Biochemist: The target is an HTH hxlR-type domain-containing protein from Clostridium: MKKKKLRDEDAIEKSLKLLSGKWRLRVILEIYKEDKIRFNKLQKNIDGISSIMLTRILKELIENKLVLREQFDEIPPHVEYSLTREALGLCQVFNVLEELGKKLK

The starting binder is a nanobody: ELQLVESGGGLVQAGGSLTVSCAASGRSLSWYINGWSRQAPGKERELVAVIRDGDKTAYADTVKGRFTISRDNAKNTLYLQMNSLKPEDTAMYYCAAGDPIAPSFDYWGQGTQVTVSG

In silico complex, binder last:
């Protein structure tokens, strides 16, 4: 019998810490759907998320280079969020989640 | 907890100049987007100037070229230099700060009155 592939569990744990929780993958998905999105629309698209929680998640995703923040020099302040090339790789994660979800009753 | 206190308002003749200040305490202004708003009697509050990281600024069209926003991080103080003042600039001037991610102003001072006599 073939042995199972050994995995770098520390790398997996880092990803789980970043992506786990009620909202983080949903935030990434909603940014993906809109290409570029403002904070208030992103919050509106995610039922039940507070502005404090969304702010916290966006700061972490930016720090970990999954989300780009673009600010325009205008009044009132205009900020848009989009995904980095690294974050677009998570489309494979969403594909797996979608296929699993279709099988769940 | 960020606290903001404005000062430097007063009576000034049309065409004159005035600088208003905002002393911040509790946290550094540099963690926030900072701004100045004004409200004249019977009017809605109007955002007139903002400053963000890297000292990048933006102004409302009504004050562009006459007003200059600046910040001294060592003194934790925000400034608005107002030149070529008009009677229409008469208002209560408010200092504001907010999280640059949400971009909304959540912290406000009590205001300082600027009156421009014509």
């Amino acid at each position: 019998m073939k042995k199972k592939k050994l995995r770098d569990e520390d790398a997996i744990e880092k990803s789980l810490k970043l992506l786990s929780g009620k909202w983080r993958l949903r935030v990434i998905l909603e940014i993906y759907k809109e290409d570029k999105i403002r904070f208030n629309k992103l919050q509106k698209n995610i039922d039940g998320i507070s502005s404090i929680m969304l702010t916290r998640i966006l700061k972490e995703l930016i720090e970990n280079k999954l989300v780009l923040r673009e600010q325009f020099d205008e009044i009132p302040p205009h900020v848009e969020y989009s995904l980095t090339r690294e974050a677009l790789g998570l489309c494979q994660v969403f594909n797996v989640l979608e296929e699993l979800g279709k099988k769940l009753k | 907890e960020l606290q903001l206190v404005e000062s430097g308002g007063g009576l000034v003749q049309a065409g004159g100049s005035l600088t208003v200040s905002c002393a911040a305490s509790g946290r550094s202004l540099s963690w926030y987007i900072n701004g100045w708003s004004r409200q004249a009697p019977g009017k809605e509050r109007e955002l007139v100037a903002v400053i963000r990281d890297g000292d990048k600024t933006a102004y409302a069209d009504t004050v562009k070229g006459r007003f200059t926003i600046s910040r001294d991080n060592a003194k934790n103080t925000l400034y608005l230099q107002m030149n070529s003042l008009k009677p229409e600039d008469t208002a209560m001037y408010y200092c504001a700060a907010g999280d640059p991610i949400a971009p909304s102003f959540d912290y406000w001072g009590q205001g300082t009155q600027v009156t421009v006599s014509g």

Structural biologist: The structures and binding effects here may be plausible, but all are predicted rather than measured.

Biochemist: Numbering sequentially along each chain, what does A102S in the binder's CDR3 do?

Structural biologist: It is predicted to weaken binding relative to the starting design, our reference. Ala102 rests against the target's Phe39, whereas the serine candidate cannot be placed reliably. A hydroxyl with no added hydrocarbon may suit that aromatic surface poorly.

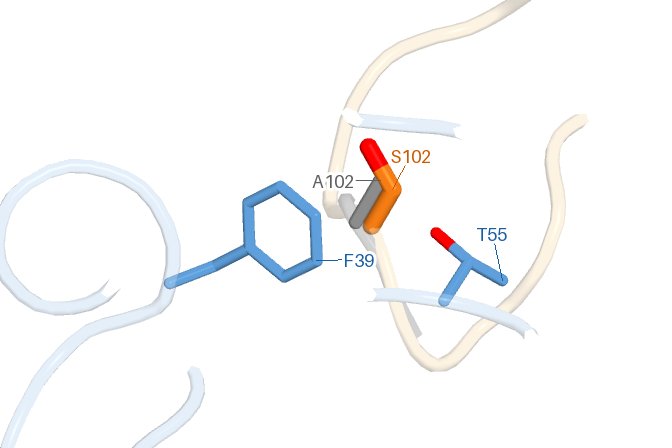
A102S near target Phe39 and Thr55, with the old side chain gray, the new one orange and target residues blue. Each close-up shows one of several predicted models, with close polar atoms joined by dashes; only those that persist from model to model count as bonds in the text.

Biochemist: What about R52S in CDR2 together with I101L in CDR3?

Structural biologist: That candidate ranks far worse. In the reference, Arg52 touches target Gln71 and forms a salt bridge with Asp73, while Ile101 nestles among the target's helical residues Phe39, Thr55, Leu58 and Lys59. Serine gives up reach and charge, and leucine moves a branch point. No dependable complex emerges, and either substitution could be responsible.

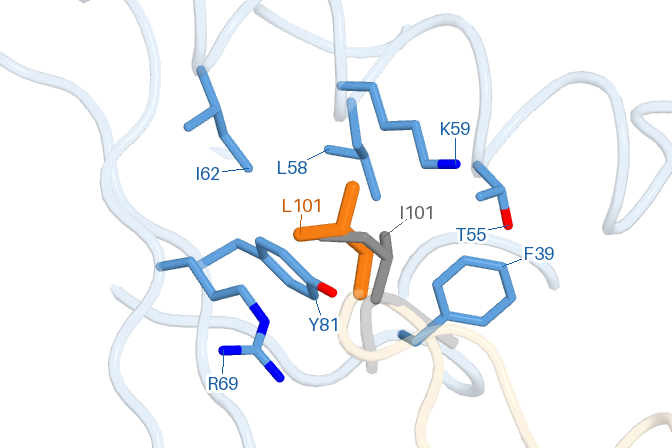
I101L among target Phe39, Thr55, Leu58, Lys59 and Tyr81.

Biochemist: How do I33W in CDR1 and D99L in CDR3 fare?

Structural biologist: Together they are predicted to impair binding severely. Ile33 normally meets target Pro77, and Asp99 pairs with target Lys59. Tryptophan may be too bulky, and leucine cannot make polar bonds with its side chain, but the pose is uncertain and the effects cannot be separated.

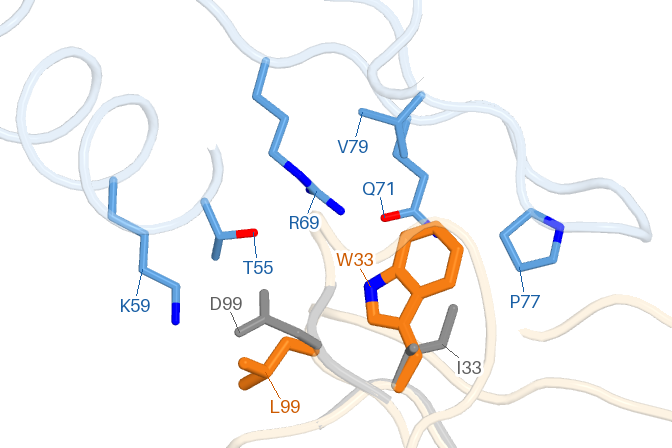
I33W and D99L laid onto the reference pose, near target Pro77 and Lys59.

Biochemist: And F105G, further along CDR3?

Structural biologist: Predicted binding is much weaker. Phe105 lies against target Pro77, and with glycine the binder has no clear placement. Aromatic rings pack well on proline, so losing that surface probably matters, though glycine may also loosen the loop.

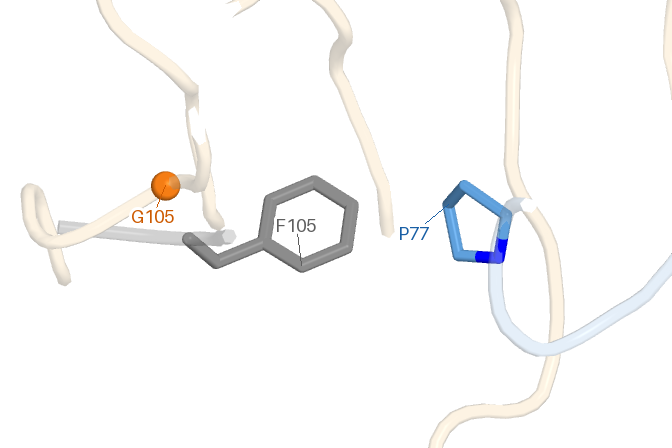
F105G laid onto the reference pose beside target Pro77.

Biochemist: What does reversing a charge with D99R do?

Structural biologist: It ranks far below the reference. The salt bridge from Asp99 to target Lys59 becomes impossible, and no convincing arrangement replaces it. I would infer that a long, positive side chain is unwelcome beside that lysine.

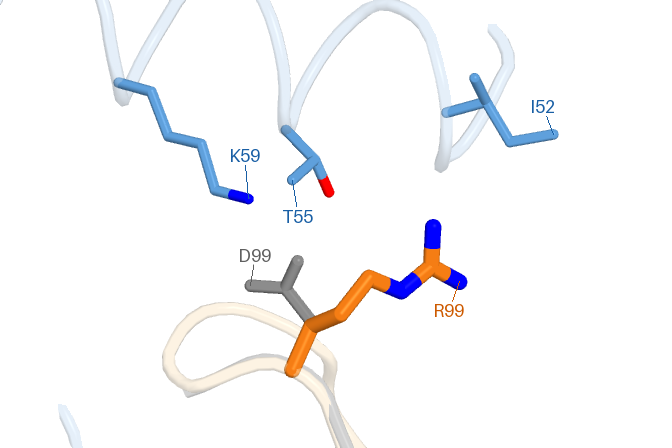
D99R laid onto the reference pose near target Thr55 and Lys59.

Biochemist: And the opposite reversal in CDR2, R52E?

Structural biologist: This is predicted to impair binding. Where Arg52 pairs with target Asp73, glutamate would bring two negative charges together. Repulsion is a reasonable explanation, although the new contacts are too uncertain to confirm it.

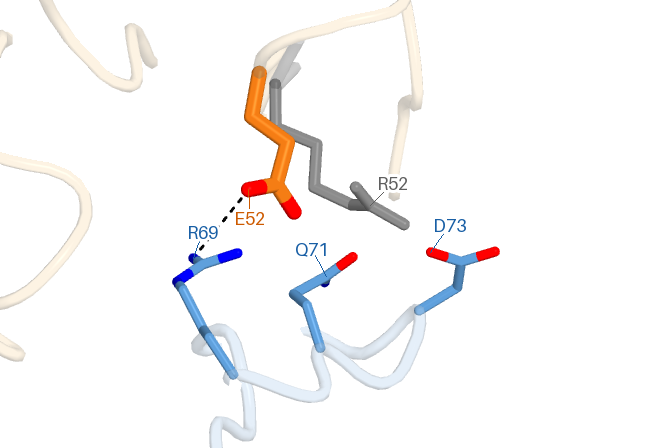
R52E with target Arg69, Gln71 and Asp73.

Biochemist: What happens with P100Y in CDR3?

Structural biologist: The candidate ranks much worse. Pro100 hydrogen-bonds through its backbone to target Arg69, while Tyr100 yields no trustworthy pose. Tyrosine has a backbone carbonyl too, so proline's contribution may be to hold the loop in shape.

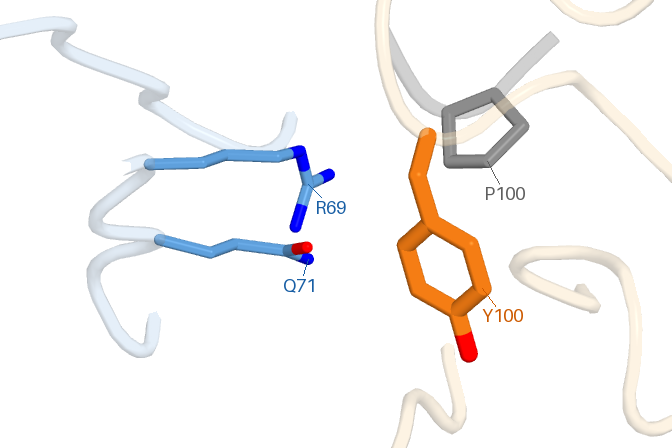
P100Y near target Arg69 and Gln71.

Biochemist: How about A58Y in CDR2?

Structural biologist: It is predicted to weaken binding sharply. Ala58 sits against Asp73 and Glu74 in a target loop, and the tyrosine version finds no settled fit. There is probably room for a methyl group but not a ring.

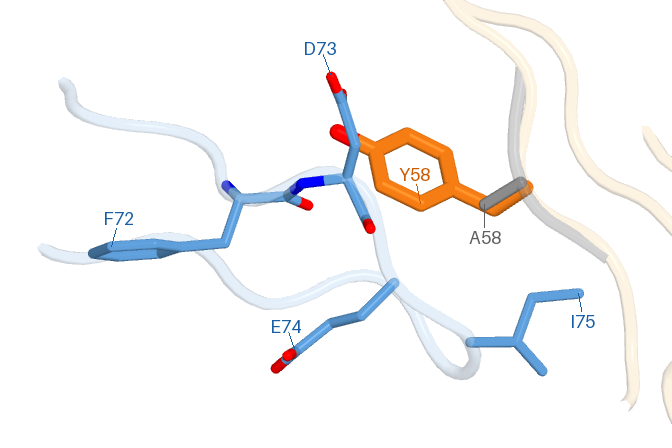
A58Y laid onto the reference pose beside target Asp73 and Glu74.

Biochemist: Suppose CDR3 takes both I101Q and A102V?

Structural biologist: The pair ranks far worse. Glutamine puts a polar amide where Ile101 meets target Phe39 and Leu58, and valine enlarges the small side chain beside Phe39. Either might disturb the packing, but there is no reliable structure to show how.

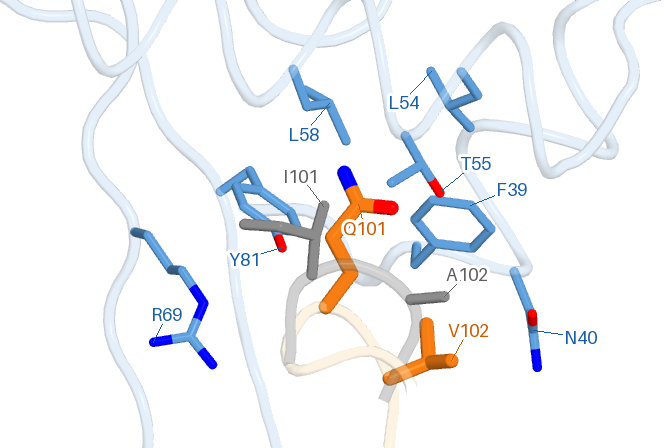
I101Q and A102V laid onto the reference pose near target Phe39, Thr55 and Leu58.

Biochemist: And P100Y combined with A102D?

Structural biologist: A large loss of binding is predicted. Neither Pro100's backbone bond to target Arg69 nor Ala102's contact with target Phe39 has a credible counterpart. P100Y is already damaging alone, so this says little about aspartate, though a charge against an aromatic face is generally unfavorable.

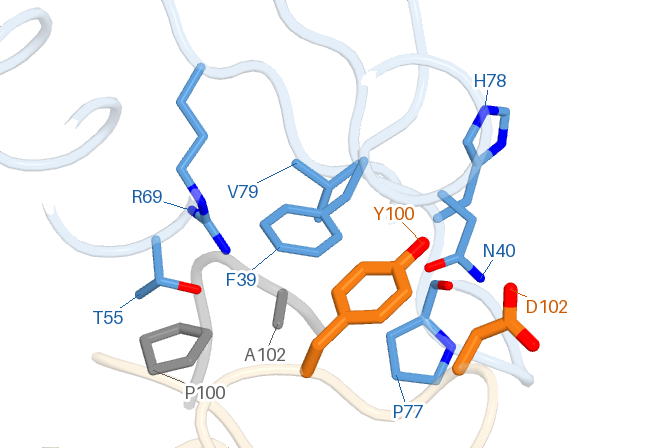
P100Y and A102D laid onto the reference pose near target Phe39 and Arg69.

Biochemist: What comes of K56R in CDR2 with I101M in CDR3?

Structural biologist: This candidate is predicted to strengthen binding and becomes the reference. Lys56 only grazes target Asp73, whereas Arg56 forms a salt bridge with it and hydrogen-bonds to the backbone of target Gln71. Met101 keeps isoleucine's contacts with target Thr55, Leu58 and Lys59 and its backbone bond to Tyr81, while trading Phe39 for packing against Arg69 and Tyr81.

Elsewhere, binder Arg52 gains a bond to the backbone of target Phe72, and binder Asp53 pairs with target Arg69. Binder Asp99 exchanges its salt bridge to target Lys59 for a hydrogen bond to Thr55. Arginine's broad guanidinium group and methionine's flexibility could both help, so neither gets sole credit.

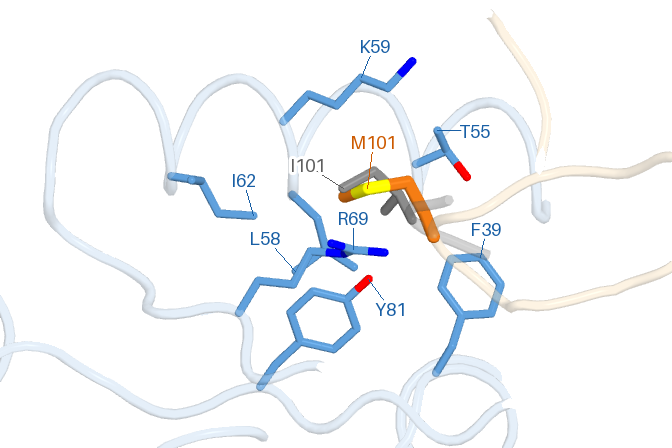
I101M among target Phe39, Thr55, Leu58, Lys59, Arg69 and Tyr81.

Biochemist: With those carried forward, what does Y59F in CDR2 do?

Structural biologist: Predicted binding is essentially unchanged. Either ring just brushes target Ile75, suggesting that the hydroxyl adds little to the interface. The reference keeps Tyr59.

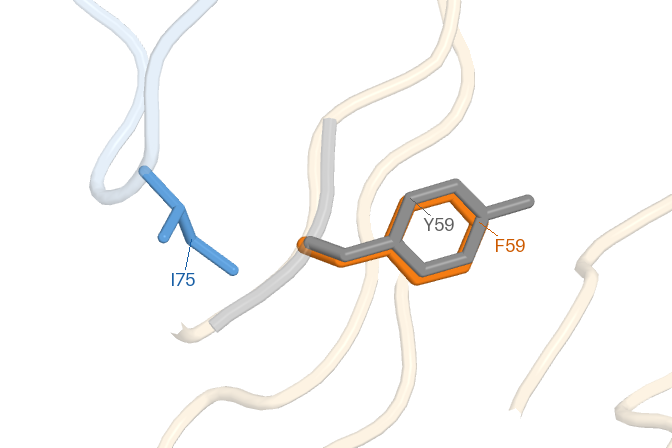
Y59F near target Ile75.

Biochemist: What about V50L in CDR2 alongside A102V?

Structural biologist: They are predicted to impair binding greatly. Val50 fits against target Ile75 and Pro77, and Ala102 against target Phe39, but the candidate's placement is unresolved. Both substitutions add hydrophobic bulk, so crowding at either site is plausible.

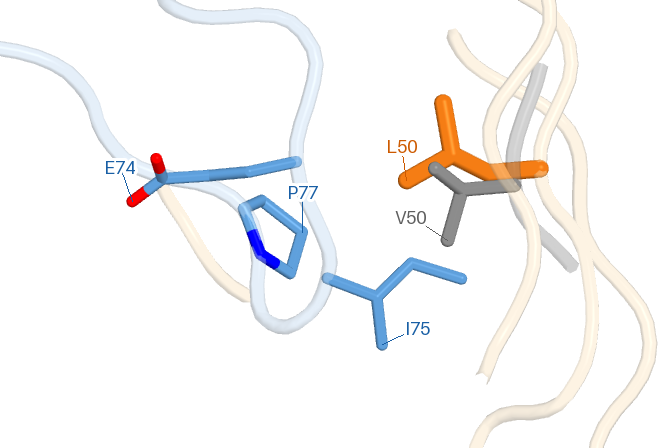
V50L with target Glu74, Ile75 and Pro77.

Biochemist: How does R52Q compare?

Structural biologist: It ranks better and is carried into the reference. Arg52 at this stage touches target Gln71 and bonds to the backbones of Phe72 and Glu74. Gln52 keeps all but the Glu74 bond. Meanwhile, binder Asp53 gains a backbone hydrogen bond with target Gln71, and binder Arg56 settles against Gln71 and Asp73. With Arg56 supplying the positive charge, a shorter, neutral hydrogen-bond donor may let CDR2 sit closer.

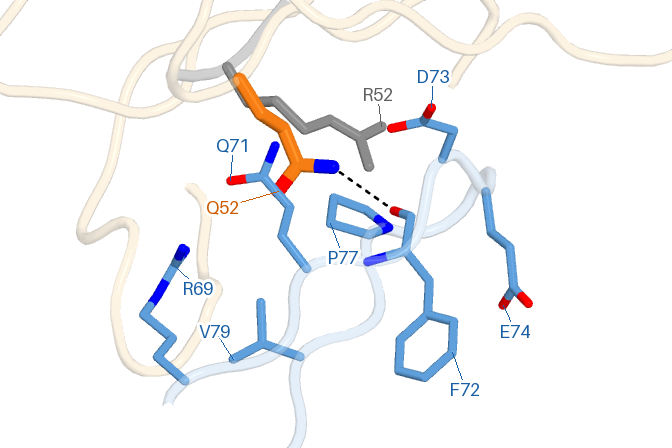
R52Q beside target Gln71, Phe72, Asp73 and Glu74.

Biochemist: And M101G with P103Y in CDR3?

Structural biologist: Binding is predicted to weaken drastically. Glycine removes the side chain lying among target Thr55, Leu58, Lys59 and Tyr81, while tyrosine replaces a compact proline against target Pro77 and Val79. With no well-defined complex, lost packing, crowding and altered loop shape all remain possible causes.

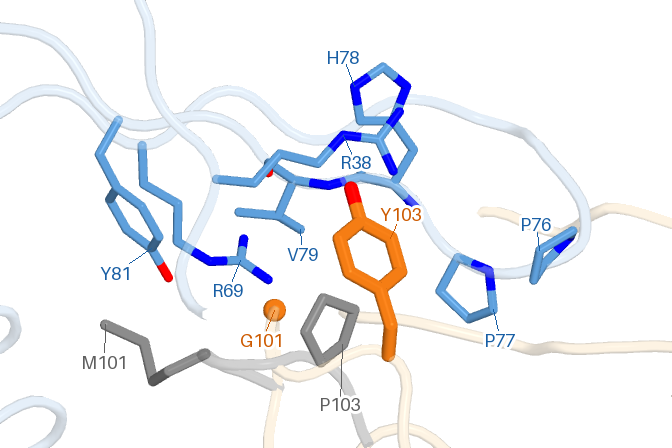
M101G and P103Y laid onto the reference pose near target Pro77, Val79 and Tyr81.

Biochemist: What does A102T do?

Structural biologist: It ranks about level with the reference, so alanine stays. Thr102 still touches target Phe39, although binder Asp99 loses its bond to target Thr55. Threonine's methyl may preserve packing that serine cannot, but those candidates also differ elsewhere.

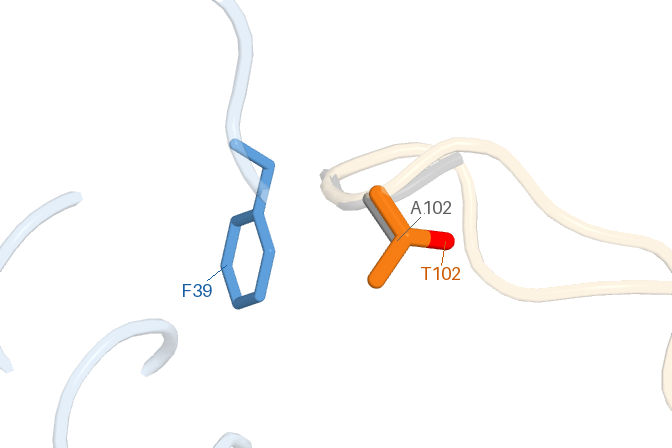
A102T beside target Phe39.

Biochemist: And A58F?

Structural biologist: That one ranks far worse. Ala58's fit against target Asp73 and Glu74 gives way to an uncertain pose. Since phenylalanine behaves like tyrosine here, ring size is a likelier problem than the hydroxyl.

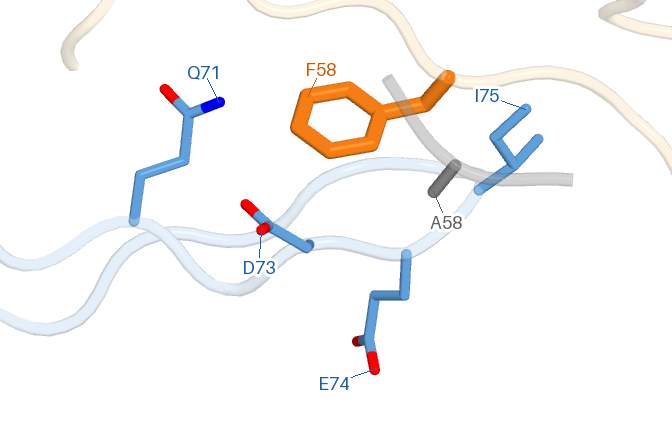
A58F laid onto the reference pose beside target Asp73 and Glu74.

Biochemist: How does R56H fare?

Structural biologist: It makes little difference to predicted binding, and Arg56 is retained. Histidine touches and hydrogen-bonds to target Asp73 but lacks arginine's salt bridge and contacts with target Gln71. Binder Val50 also loses contact with target Pro77, and binder Ala58 with Asp73. The contacts do not readily explain why these losses cost so little.

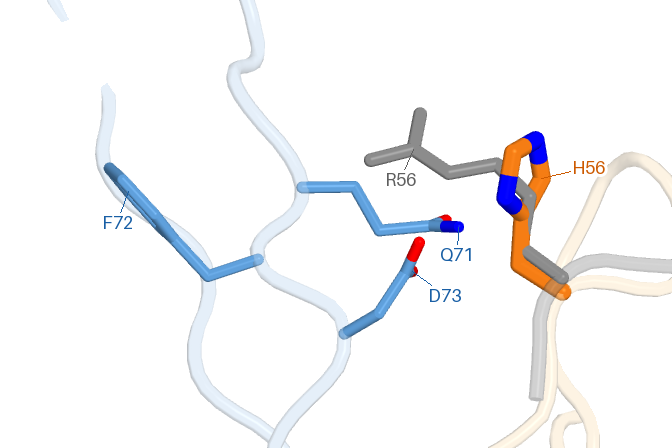
R56H with target Gln71, Phe72 and Asp73.

Biochemist: What about R56Y together with A58R?

Structural biologist: The combination is predicted to impair binding heavily. Tyrosine cannot reproduce Arg56's salt bridge to target Asp73, and arginine needs much more room than Ala58 occupies beside target Asp73 and Glu74. Crowding would fit the other substitutions at binder position 58, but the pose is unreliable and neither change is isolated.

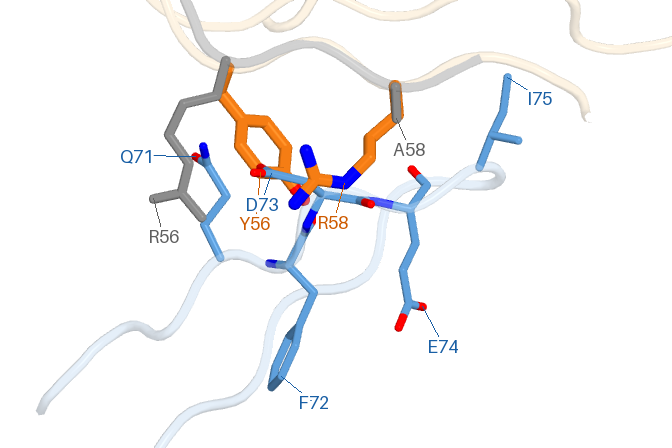
R56Y and A58R laid onto the reference pose near target Gln71, Asp73 and Glu74.

Biochemist: Which candidate ranks best overall?

Structural biologist: The one carrying R52Q, K56R and I101M. It ranks far better than the start, with moderate confidence in its predicted interface.

Its sequence is: ELQLVESGGGLVQAGGSLTVSCAASGRSLSWYINGWSRQAPGKERELVAVIQDGDRTAYADTVKGRFTISRDNAKNTLYLQMNSLKPEDTAMYYCAAGDPMAPSFDYWGQGTQVTVSG

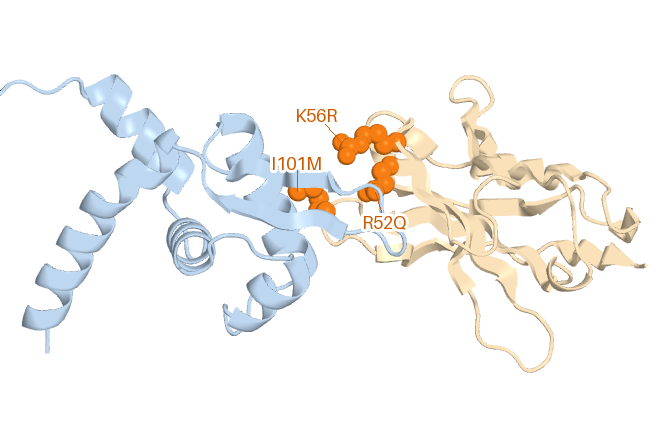
The final complex, with the target pale blue, the binder pale orange and the side chains from R52Q, K56R and I101M as orange spheres.

Biochemist: So what does this target want from a binder?

Structural biologist: Along target Gln71 to Asp73, the predictions favor polar CDR2 side chains that bond to the backbone and to Asp73. That means glutamine at binder position 52 alongside arginine at 56, where histidine does about as well. Around target Ile75 to Val79, they favor keeping the binder's hydrophobic surface of Ile33, framework Leu47, Val50, Pro103 and Phe105.

Toward the target's helices and Tyr81, the preferred CDR3 has Asp99 as a polar partner, Pro100, a flexible hydrophobic Met101, and alanine or threonine at 102. Methionine's advantage appears only together with Arg56.

The predictions argue against glutamate at binder position 52, aromatic bulk in place of Ala58, arginine at 99, tyrosine at 100, serine at 102, and stripping Phe105 down to glycine.